Side-chain edits in a minibinder designed against ribosomal protein eL30

The starting design was a 72-residue, three-helix minibinder set against the large ribosomal subunit protein eL30 of Methanococcus maripaludis. All structures and binding changes described here are computational predictions, not experimental observations.

Target sequence: MRRRSSMDINRAIRVAVDTGNVVLGTKQAIKNIKHGEGQLVIIADNCAKDVREDIFYYTQLSETPVYTHQATSIELGAICGKPFPVSALLVLEPGNSAILNVNNEE

Starting design: PIPDFDPEEFGPGFSEPEKIGIEAFRIRMYALREEYVKNGGKAKTFTLTPEQLAEMMKNYYRIAAEEEAKLQ

Computed backbone of the complex, before any changes:
């Protein structure tokens, strides 16, 4: 049974974008993952199957955690404060956010 | 240059009804960006106000729902 988290995931994502270093979009995220960079991948709920498979493949090799957020790519873009959809993003640096703790459910 | 984003993000992951809505979103986004630049803004710094984004998302959902209903 999962203990309920008090983390506001959406706020944590936005703080990471504002104060950290976050790569937005599947193309740029995968490029960085292939180079072994990044600490966490966040995927939109509607991320295309072939894109998800590529992300899982490269993140498995780089041992980068992946979190699938319950938000569509247009919503994830809005969470990031951007006027475009974001199917995947890569957290290089969390800044002042607690976003790297998103998978800390026991 | 245009903000760091992948324009291909406007296609994958959207159903056919949603693609109509996301196209309307894209057209509106570029129109607002053009207006921002015309008023002295730099294209690289373009963003939407929270109010503009909320309106555009509402319109996207409305269009996507209308198009989905046509498939019944």
């Amino acid at each position: 049974m999962r203990r309920r988290s008090s983390m506001d995931i959406n706020r944590a994502i936005r703080v990471a974008v504002d104060t950290g270093n976050v790569v937005l979009g599947t193309k740029q995220a995968i490029k960085n993952i292939k180079h072994g960079e990044g600490q966490l991948v966040i995927i939109a709920d509607n991320c295309a199957k072939d894109v998800r498979e590529d992300i899982f493949y490269y993140t498995q090799l780089s041992e980068t955690p992946v979190y699938t957020h319950q938000a569509t790519s247009i919503e994830l873009g809005a969470i990031c404060g951007k006027p475009f959809p974001v199917s995947a993003l890569l957290v290089l640096e969390p800044g002042n956010s607690a976003i790297l703790n998103v998978n800390n459910e026991e | 240059p245009i903000p760091d984003f992948d324009p291909e993000e406007f296609g994958p992951g959207f159903s056919e009804p949603e693609k109509i809505g996301i196209e309307a979103f894209r057209i509106r986004m570029y129109a607002l960006r053009e207006e921002y630049v015309k008023n002295g803004g730099k294209a690289k710094t373009f963003t939407l106000t929270p109010e503009q984004l909320a309106e555009m998302m509402k319109n996207y959902y409305r269009i996507a729902a209308e198009e989905e209903a046509k498939l019944q």

The binder's F5, F10 and F14 gathered around target loop residues F84 and P85, and its E9 hydrogen-bonded to target T26 and S87. From the second helix, I22, F25 and M29 covered target I74, P83 and P85. From the third, L53, M57, Y60 and Y61 lay along the target helix bearing I74, E75 and A78. Each variant was made from the running best, initially this design, and compared with it.

The first variant changed D to E at position 6, a binder loop residue that grazed target K27. The edit was predicted to impair binding severely. The binder could no longer be placed reliably, and the marginal original contact does not explain why an extra methylene cost so much.

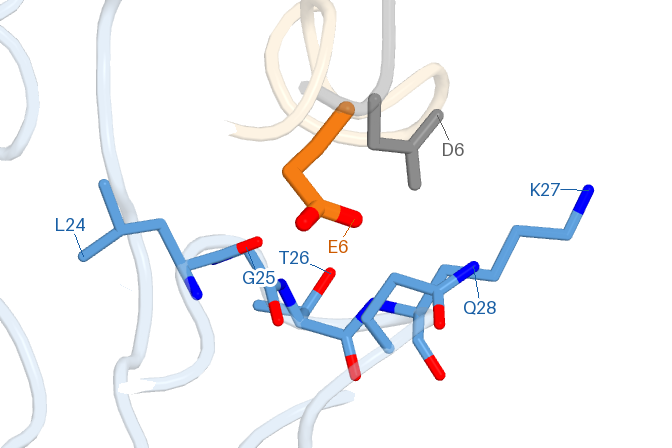
D to E at position 6, overlaid on the earlier pose near target L24 to Q28, with the old side chain gray, the new one orange and target residues blue. Each close-up shows one of several predicted models, with close polar atoms joined by dashes; a bond that most other predictions lack is treated as absent in the text.

The next edit was E to N at position 9, where the glutamate had hydrogen-bonded to target T26 and S87 and rested against P85 and V86. The modelled interaction got much weaker, and no dependable pose emerged. Asparagine is shorter and uncharged, so it probably could not reproduce those hydrogen bonds.

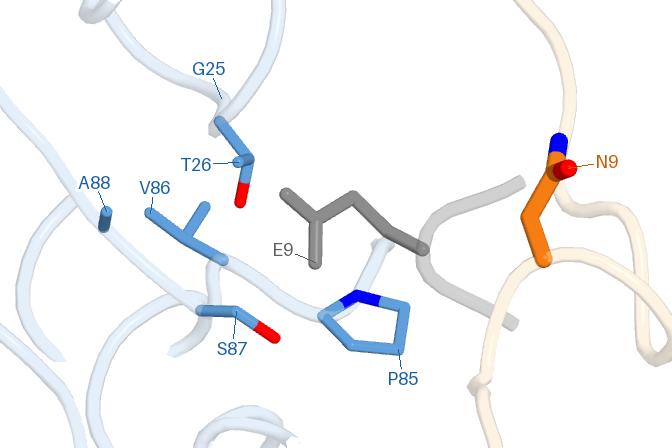
E to N at position 9, with target G25, T26 and P85 to A88.

One variant combined P to W at position 12, F to A at position 14 and I to A at position 22. Binder P12 had skimmed target A48 and S87, F14 had met P85, and I22 had met I74 and P85. The combination was computed to be highly unfavorable, leaving the binder's placement uncertain. The alanines may have stripped nonpolar cover from target P85, although the bulky tryptophan could also have contributed.

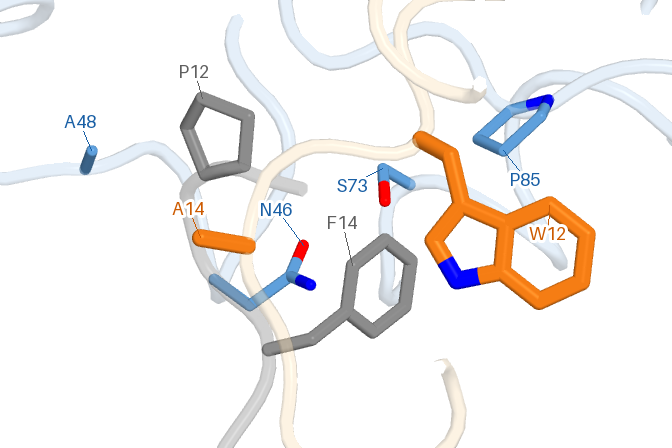
P to W at position 12 and F to A at position 14, overlaid on the earlier pose, with target N46, A48, S73 and P85.

In the second helix, M to F at position 29 replaced a side chain lying against target P83. This was predicted to improve binding, and the variant became the running best. The phenylalanine reached target G81 and K82 as well as P83, suggesting that a flat ring covered this loop better than a flexible chain.

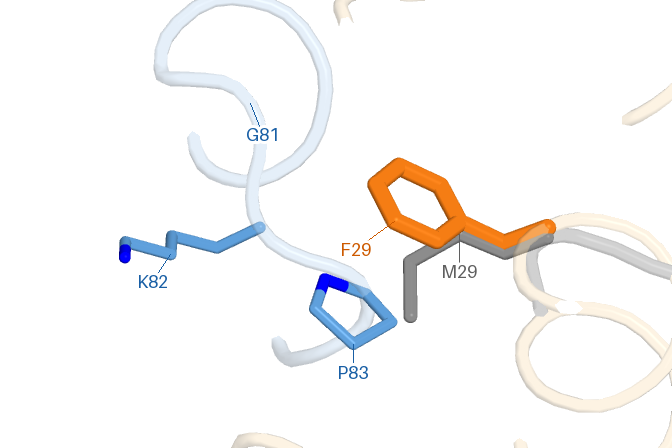
M to F at position 29, with the old binder overlaid on the new pose beside target G81, K82 and P83.

Next came F to Y at position 5, T to E at position 47 and N to E at position 59. In the running best, F5 only brushed target F84, T47 only brushed target R14, and N59 had no steady partner. The modelled interface improved greatly, and all three edits were carried forward. Binder Y5 settled against target F84 and P85, E47 formed a salt bridge with target R14, and E59 made no lasting contact. Binder E9 also gained hydrogen bonds to target T26, K27 and Q28. Closer ring packing and charge pairing are both plausible causes, but no edit was tested alone.

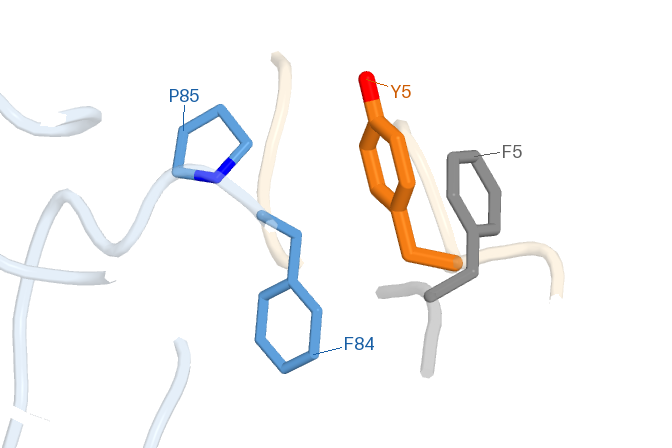
F to Y at position 5, with target F84 and P85.

In the third helix, L to E at position 53 altered a residue that leaned on target E75. The edit was predicted to weaken binding sharply. No trustworthy pose was obtained, plausibly because a nonpolar contact had given way to a carboxylate beside another negative charge.

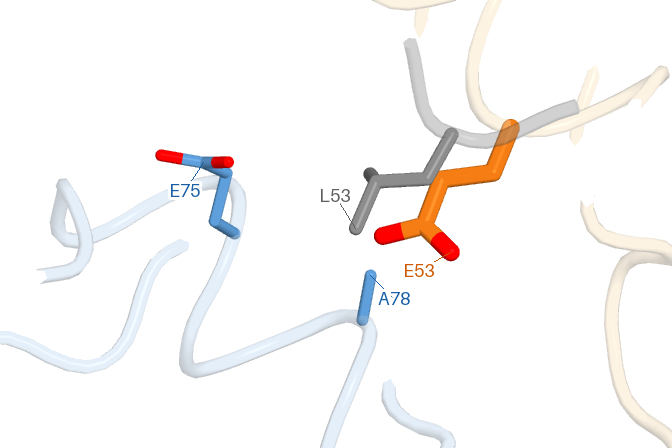
L to E at position 53, with target E75 and A78.

Another variant joined F to M at position 10, T to D at position 45 and E to D at position 47. Binder F10 had nestled among target L24, G25, F84 and V86, while T45 grazed target R14 and E47 paired with it. The modelled interface deteriorated markedly. Both aspartates kept their predecessors' contacts, but M10 met only target P85, and binder E9, F14 and F29 each lost some contact. Loss of the ring at position 10 is the likeliest cause, though it was not isolated.

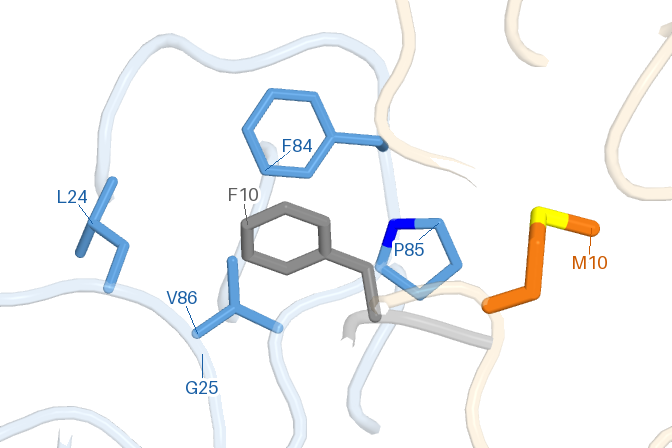
F to M at position 10, with target L24, G25 and F84 to V86.

The edit F to V at position 25 replaced a ring resting on target I74. It was computed to be unfavorable. Valine still reached I74, but binder F10 lost target V86, F14 lost I74, and E47 switched from target R14 to R11. The smaller side chain may have let the binder shift.

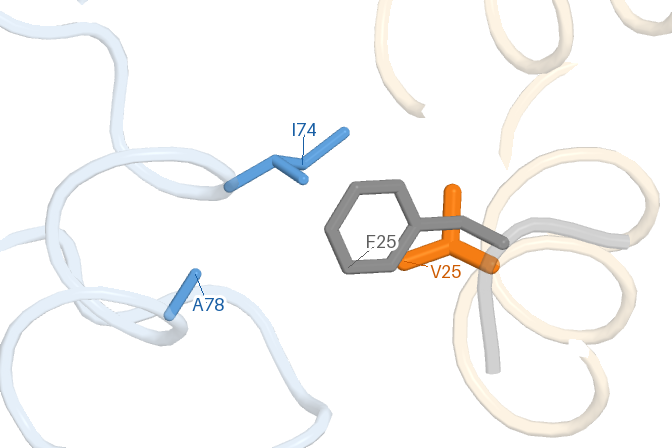
F to V at position 25, with target I74 and A78.

The following variant carried F to Y at position 10, R to Y at position 26 and Y to F at position 60. Binder F10 had occupied the site between target L24, G25, F84 and V86, R26 had lain against target P83 and hydrogen-bonded to its backbone, and Y60 had touched target I74. Together the edits were predicted to impair binding greatly. Y26 spread over target P83 to P85 and bonded to the F84 backbone, and F60 retained I74. Y10, however, contacted only target F84 and P85, and neighboring E9 lost hydrogen bonds. The added hydroxyl may not have fitted the F10 site, but the other edits could share responsibility.

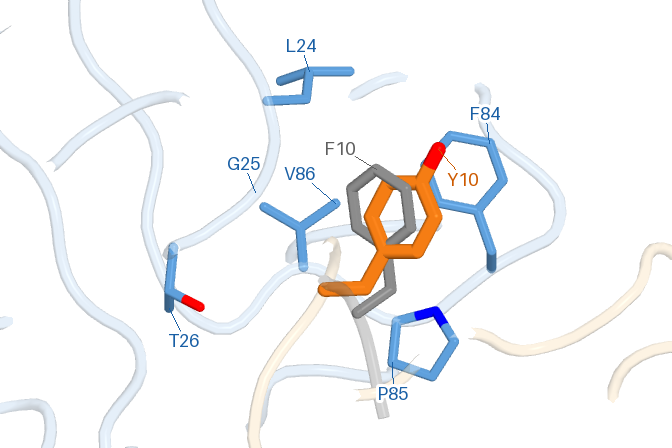
F to Y at position 10, with target L24 to T26 and F84 to V86.

F to I at position 25 was then tested with M to L at position 57 and Y to T at position 61. Binder F25 had contacted target I74, M57 had contacted I74 and E75, and Y61 had just reached T72. The modelled interaction got weaker. I25 and L57 kept the same partners, T61 had none, and binder Y5, F14 and L53 lost contact with target P85, I74 and E75, respectively. Side-chain shape thus seemed to matter beyond hydrophobicity alone.

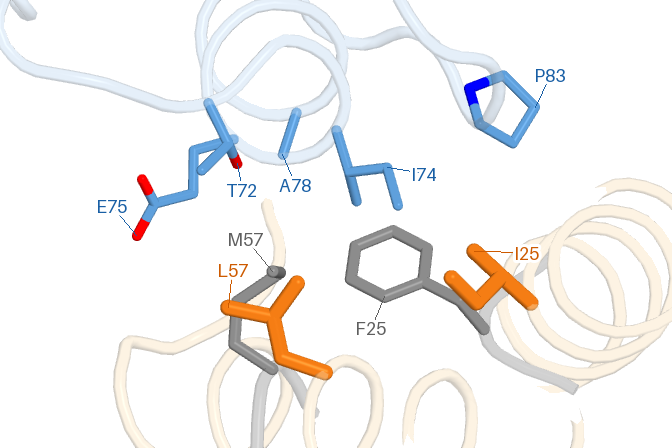
M to L at position 57 and F to I at position 25, with target T72, I74, E75, A78 and P83.

In the first helix, G to L at position 11 changed a residue with no steady target contact. The edit was predicted to strengthen binding and entered the running best. The leucine lay against target P85, and the backbone of binder E8 gained a hydrogen bond to target K27, while Y5 left P85 and the E9 backbone released T26. New nonpolar cover on the proline probably helped outweigh those losses.

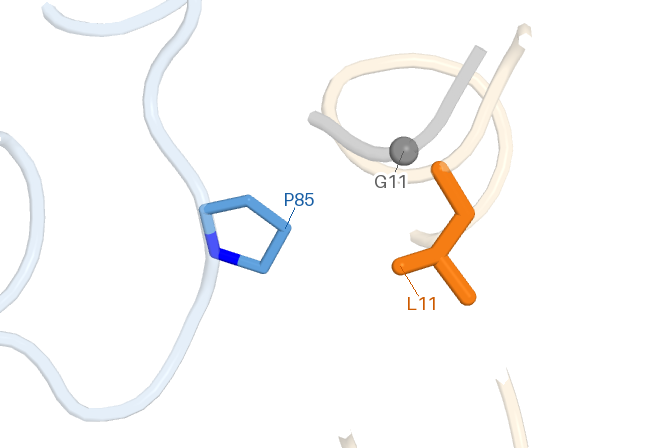
G to L at position 11, with target P85.

The edit E to T at position 9 replaced a glutamate that by now lay against target G25 and K27 and hydrogen-bonded to the backbone of T26, K27 and Q28. It was computed to be strongly unfavorable. Threonine made only glancing contact with target G25. Backbone NH groups at the start of a helix suit a carboxylate, and threonine, like asparagine, presumably lacked the reach and charge needed here.

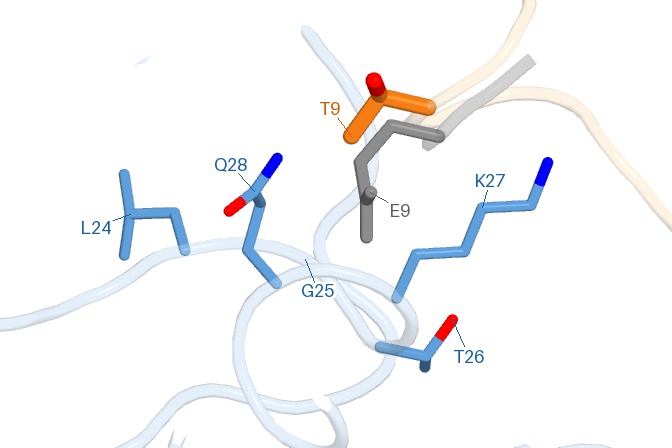
E to T at position 9, with target L24 to Q28.

Next was F to L at position 25, where the ring now spanned target I74 and P83. The modelled interface deteriorated substantially. Leucine held I74 but not P83. As with valine and isoleucine, a smaller aliphatic group apparently failed to fill the ring's space.

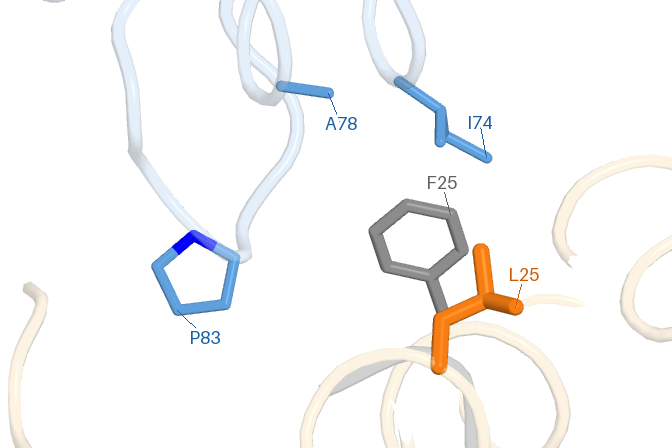
F to L at position 25, with target I74, A78 and P83.

The edit F to W at position 29 enlarged the ring covering target G81, K82 and P83. Predicted binding was essentially unchanged, and the running best kept phenylalanine. Tryptophan contacted K82 and P83 but not G81, so the site appeared to tolerate a larger ring without rewarding it.

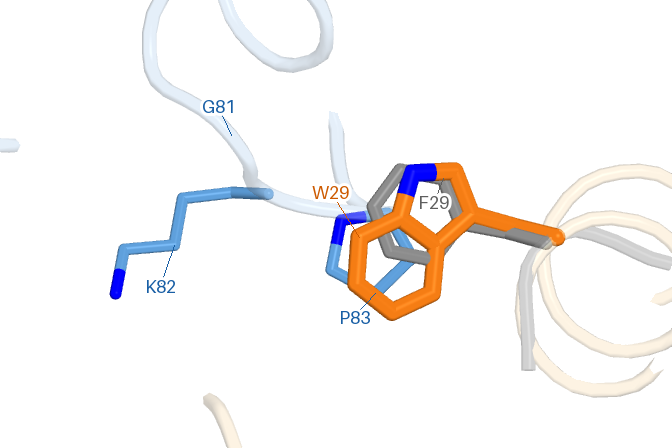
F to W at position 29, with target G81, K82 and P83.

F to W at position 29 was also combined with I to D at position 2 and T to S at position 49. Binder F29 had covered target G81 to P83, whereas I2 and T49 had no steady partners. The set was computed to be about neutral and was not retained. W29 behaved as before, D2 skimmed target K82 to F84, and S49 stayed unengaged. Binder D4 gained a salt bridge with target K82 and L53 reached target A78, with no evident net benefit.

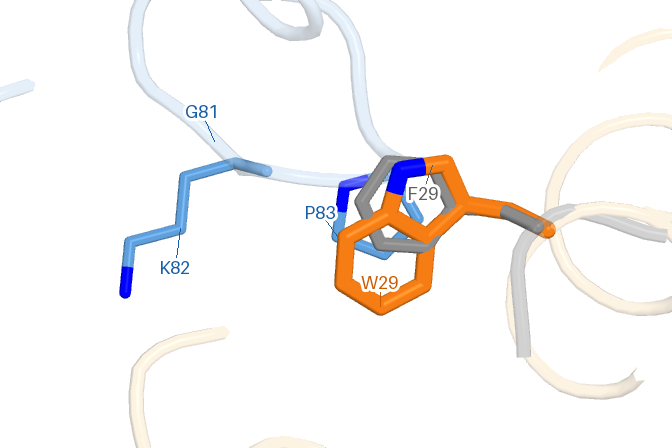
F to W at position 29 in the combined variant, beside target G81, K82 and P83.

In the binder's N-terminal loop, Y to V at position 5 replaced a ring lying against target F84. The modelled interaction became far weaker. Valine made no stable contact, and the hydrogen bond from binder E8 to target K27 disappeared. The short side chain probably could not reach F84.

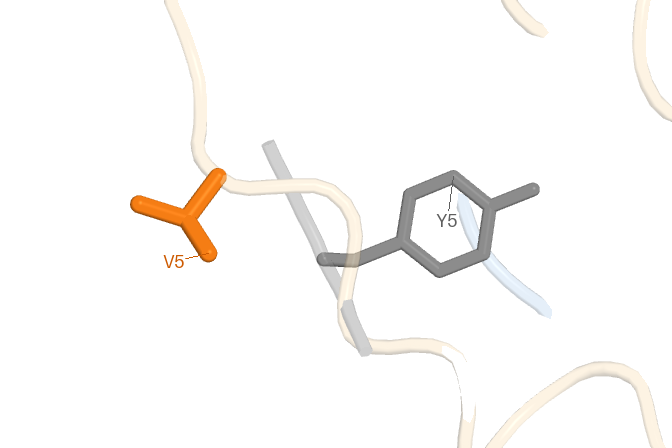
Y to V at position 5, with the old binder overlaid on the new pose and no target residue near enough to be drawn.

Y to L at position 5 exchanged the same partner of target F84 for a different aliphatic residue. This was predicted to impair binding. Leucine also failed to engage the target, consistent with a preference for an aromatic ring. A new salt bridge between binder E8 and target K27 may have made the loss milder than with valine.

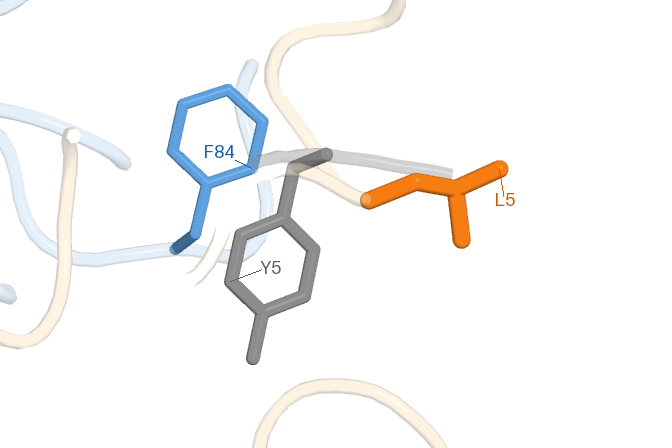
Y to L at position 5, with target F84.

A further variant combined I to Y at position 22, E to L at position 47 and L to A at position 48. Binder I22 had touched target P85, E47 had formed a salt bridge with target R11, and L48 had grazed target A78. The edits were predicted to weaken binding greatly. Y22 contacted target I74, F84 and P85 and hydrogen-bonded to the P83 backbone, L47 met target R14 and G81, and A48 brushed R14. Despite further gains nearby, the salt bridge was gone, binder E8 released target K27, and binder R26 left target P83. Lost charge pairing or crowding by the tyrosine could each have contributed.

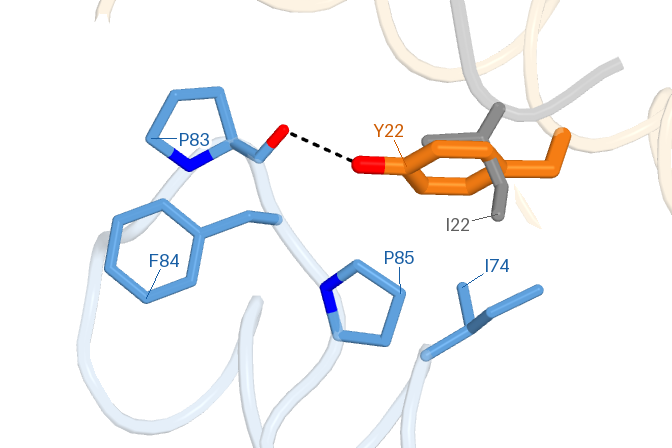
I to Y at position 22, with target I74, P83, F84 and P85.

The best design overall carried F to Y at position 5, G to L at position 11, M to F at position 29, T to E at position 47 and N to E at position 59. Its interface was modelled with confidence, and it was predicted to bind much more strongly than the starting design.

Final design: PIPDYDPEEFLPGFSEPEKIGIEAFRIRFYALREEYVKNGGKAKTFELTPEQLAEMMKEYYRIAAEEEAKLQ

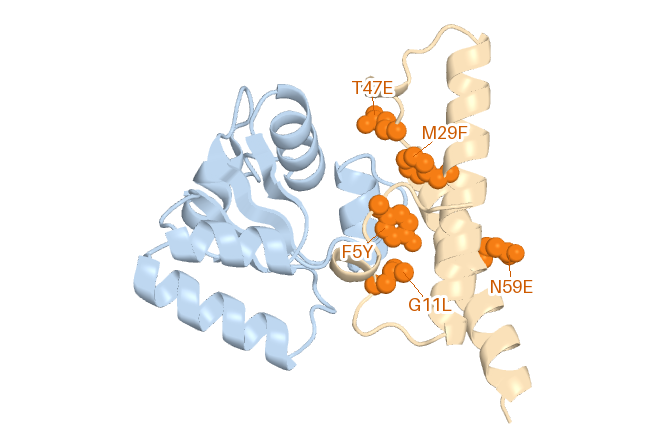
The final complex, with the target pale blue, the binder pale orange and side chains that differ from the start shown as orange spheres.

The predictions favor a binder that surrounds the target loop from G81 to V86 with aromatic and other nonpolar side chains. Binder position 5 suits an aromatic ring against target F84, position 10 a phenylalanine among target L24, G25, F84 and V86, and position 11 a leucine on target P85, alongside binder F14 and I22. Phenylalanine at position 25 links target I74 to P83, and either phenylalanine or tryptophan at position 29 covers target K82 and P83. Binder L53, M57 and Y60 extend the packing over target I74 and E75.

Among polar contacts, the predictions favor glutamate at binder position 9 for the backbone of target T26 to Q28. They probably also favor glutamate at position 47 near target R11 and R14, although that position was only edited together with others. They disfavor shorter neutral residues at position 9, aliphatic replacements at positions 5 and 25, and glutamate at positions 6 and 53. On the less direct evidence of combined edits, they also argue against replacing binder F10 or trimming F14 and I22 to alanine.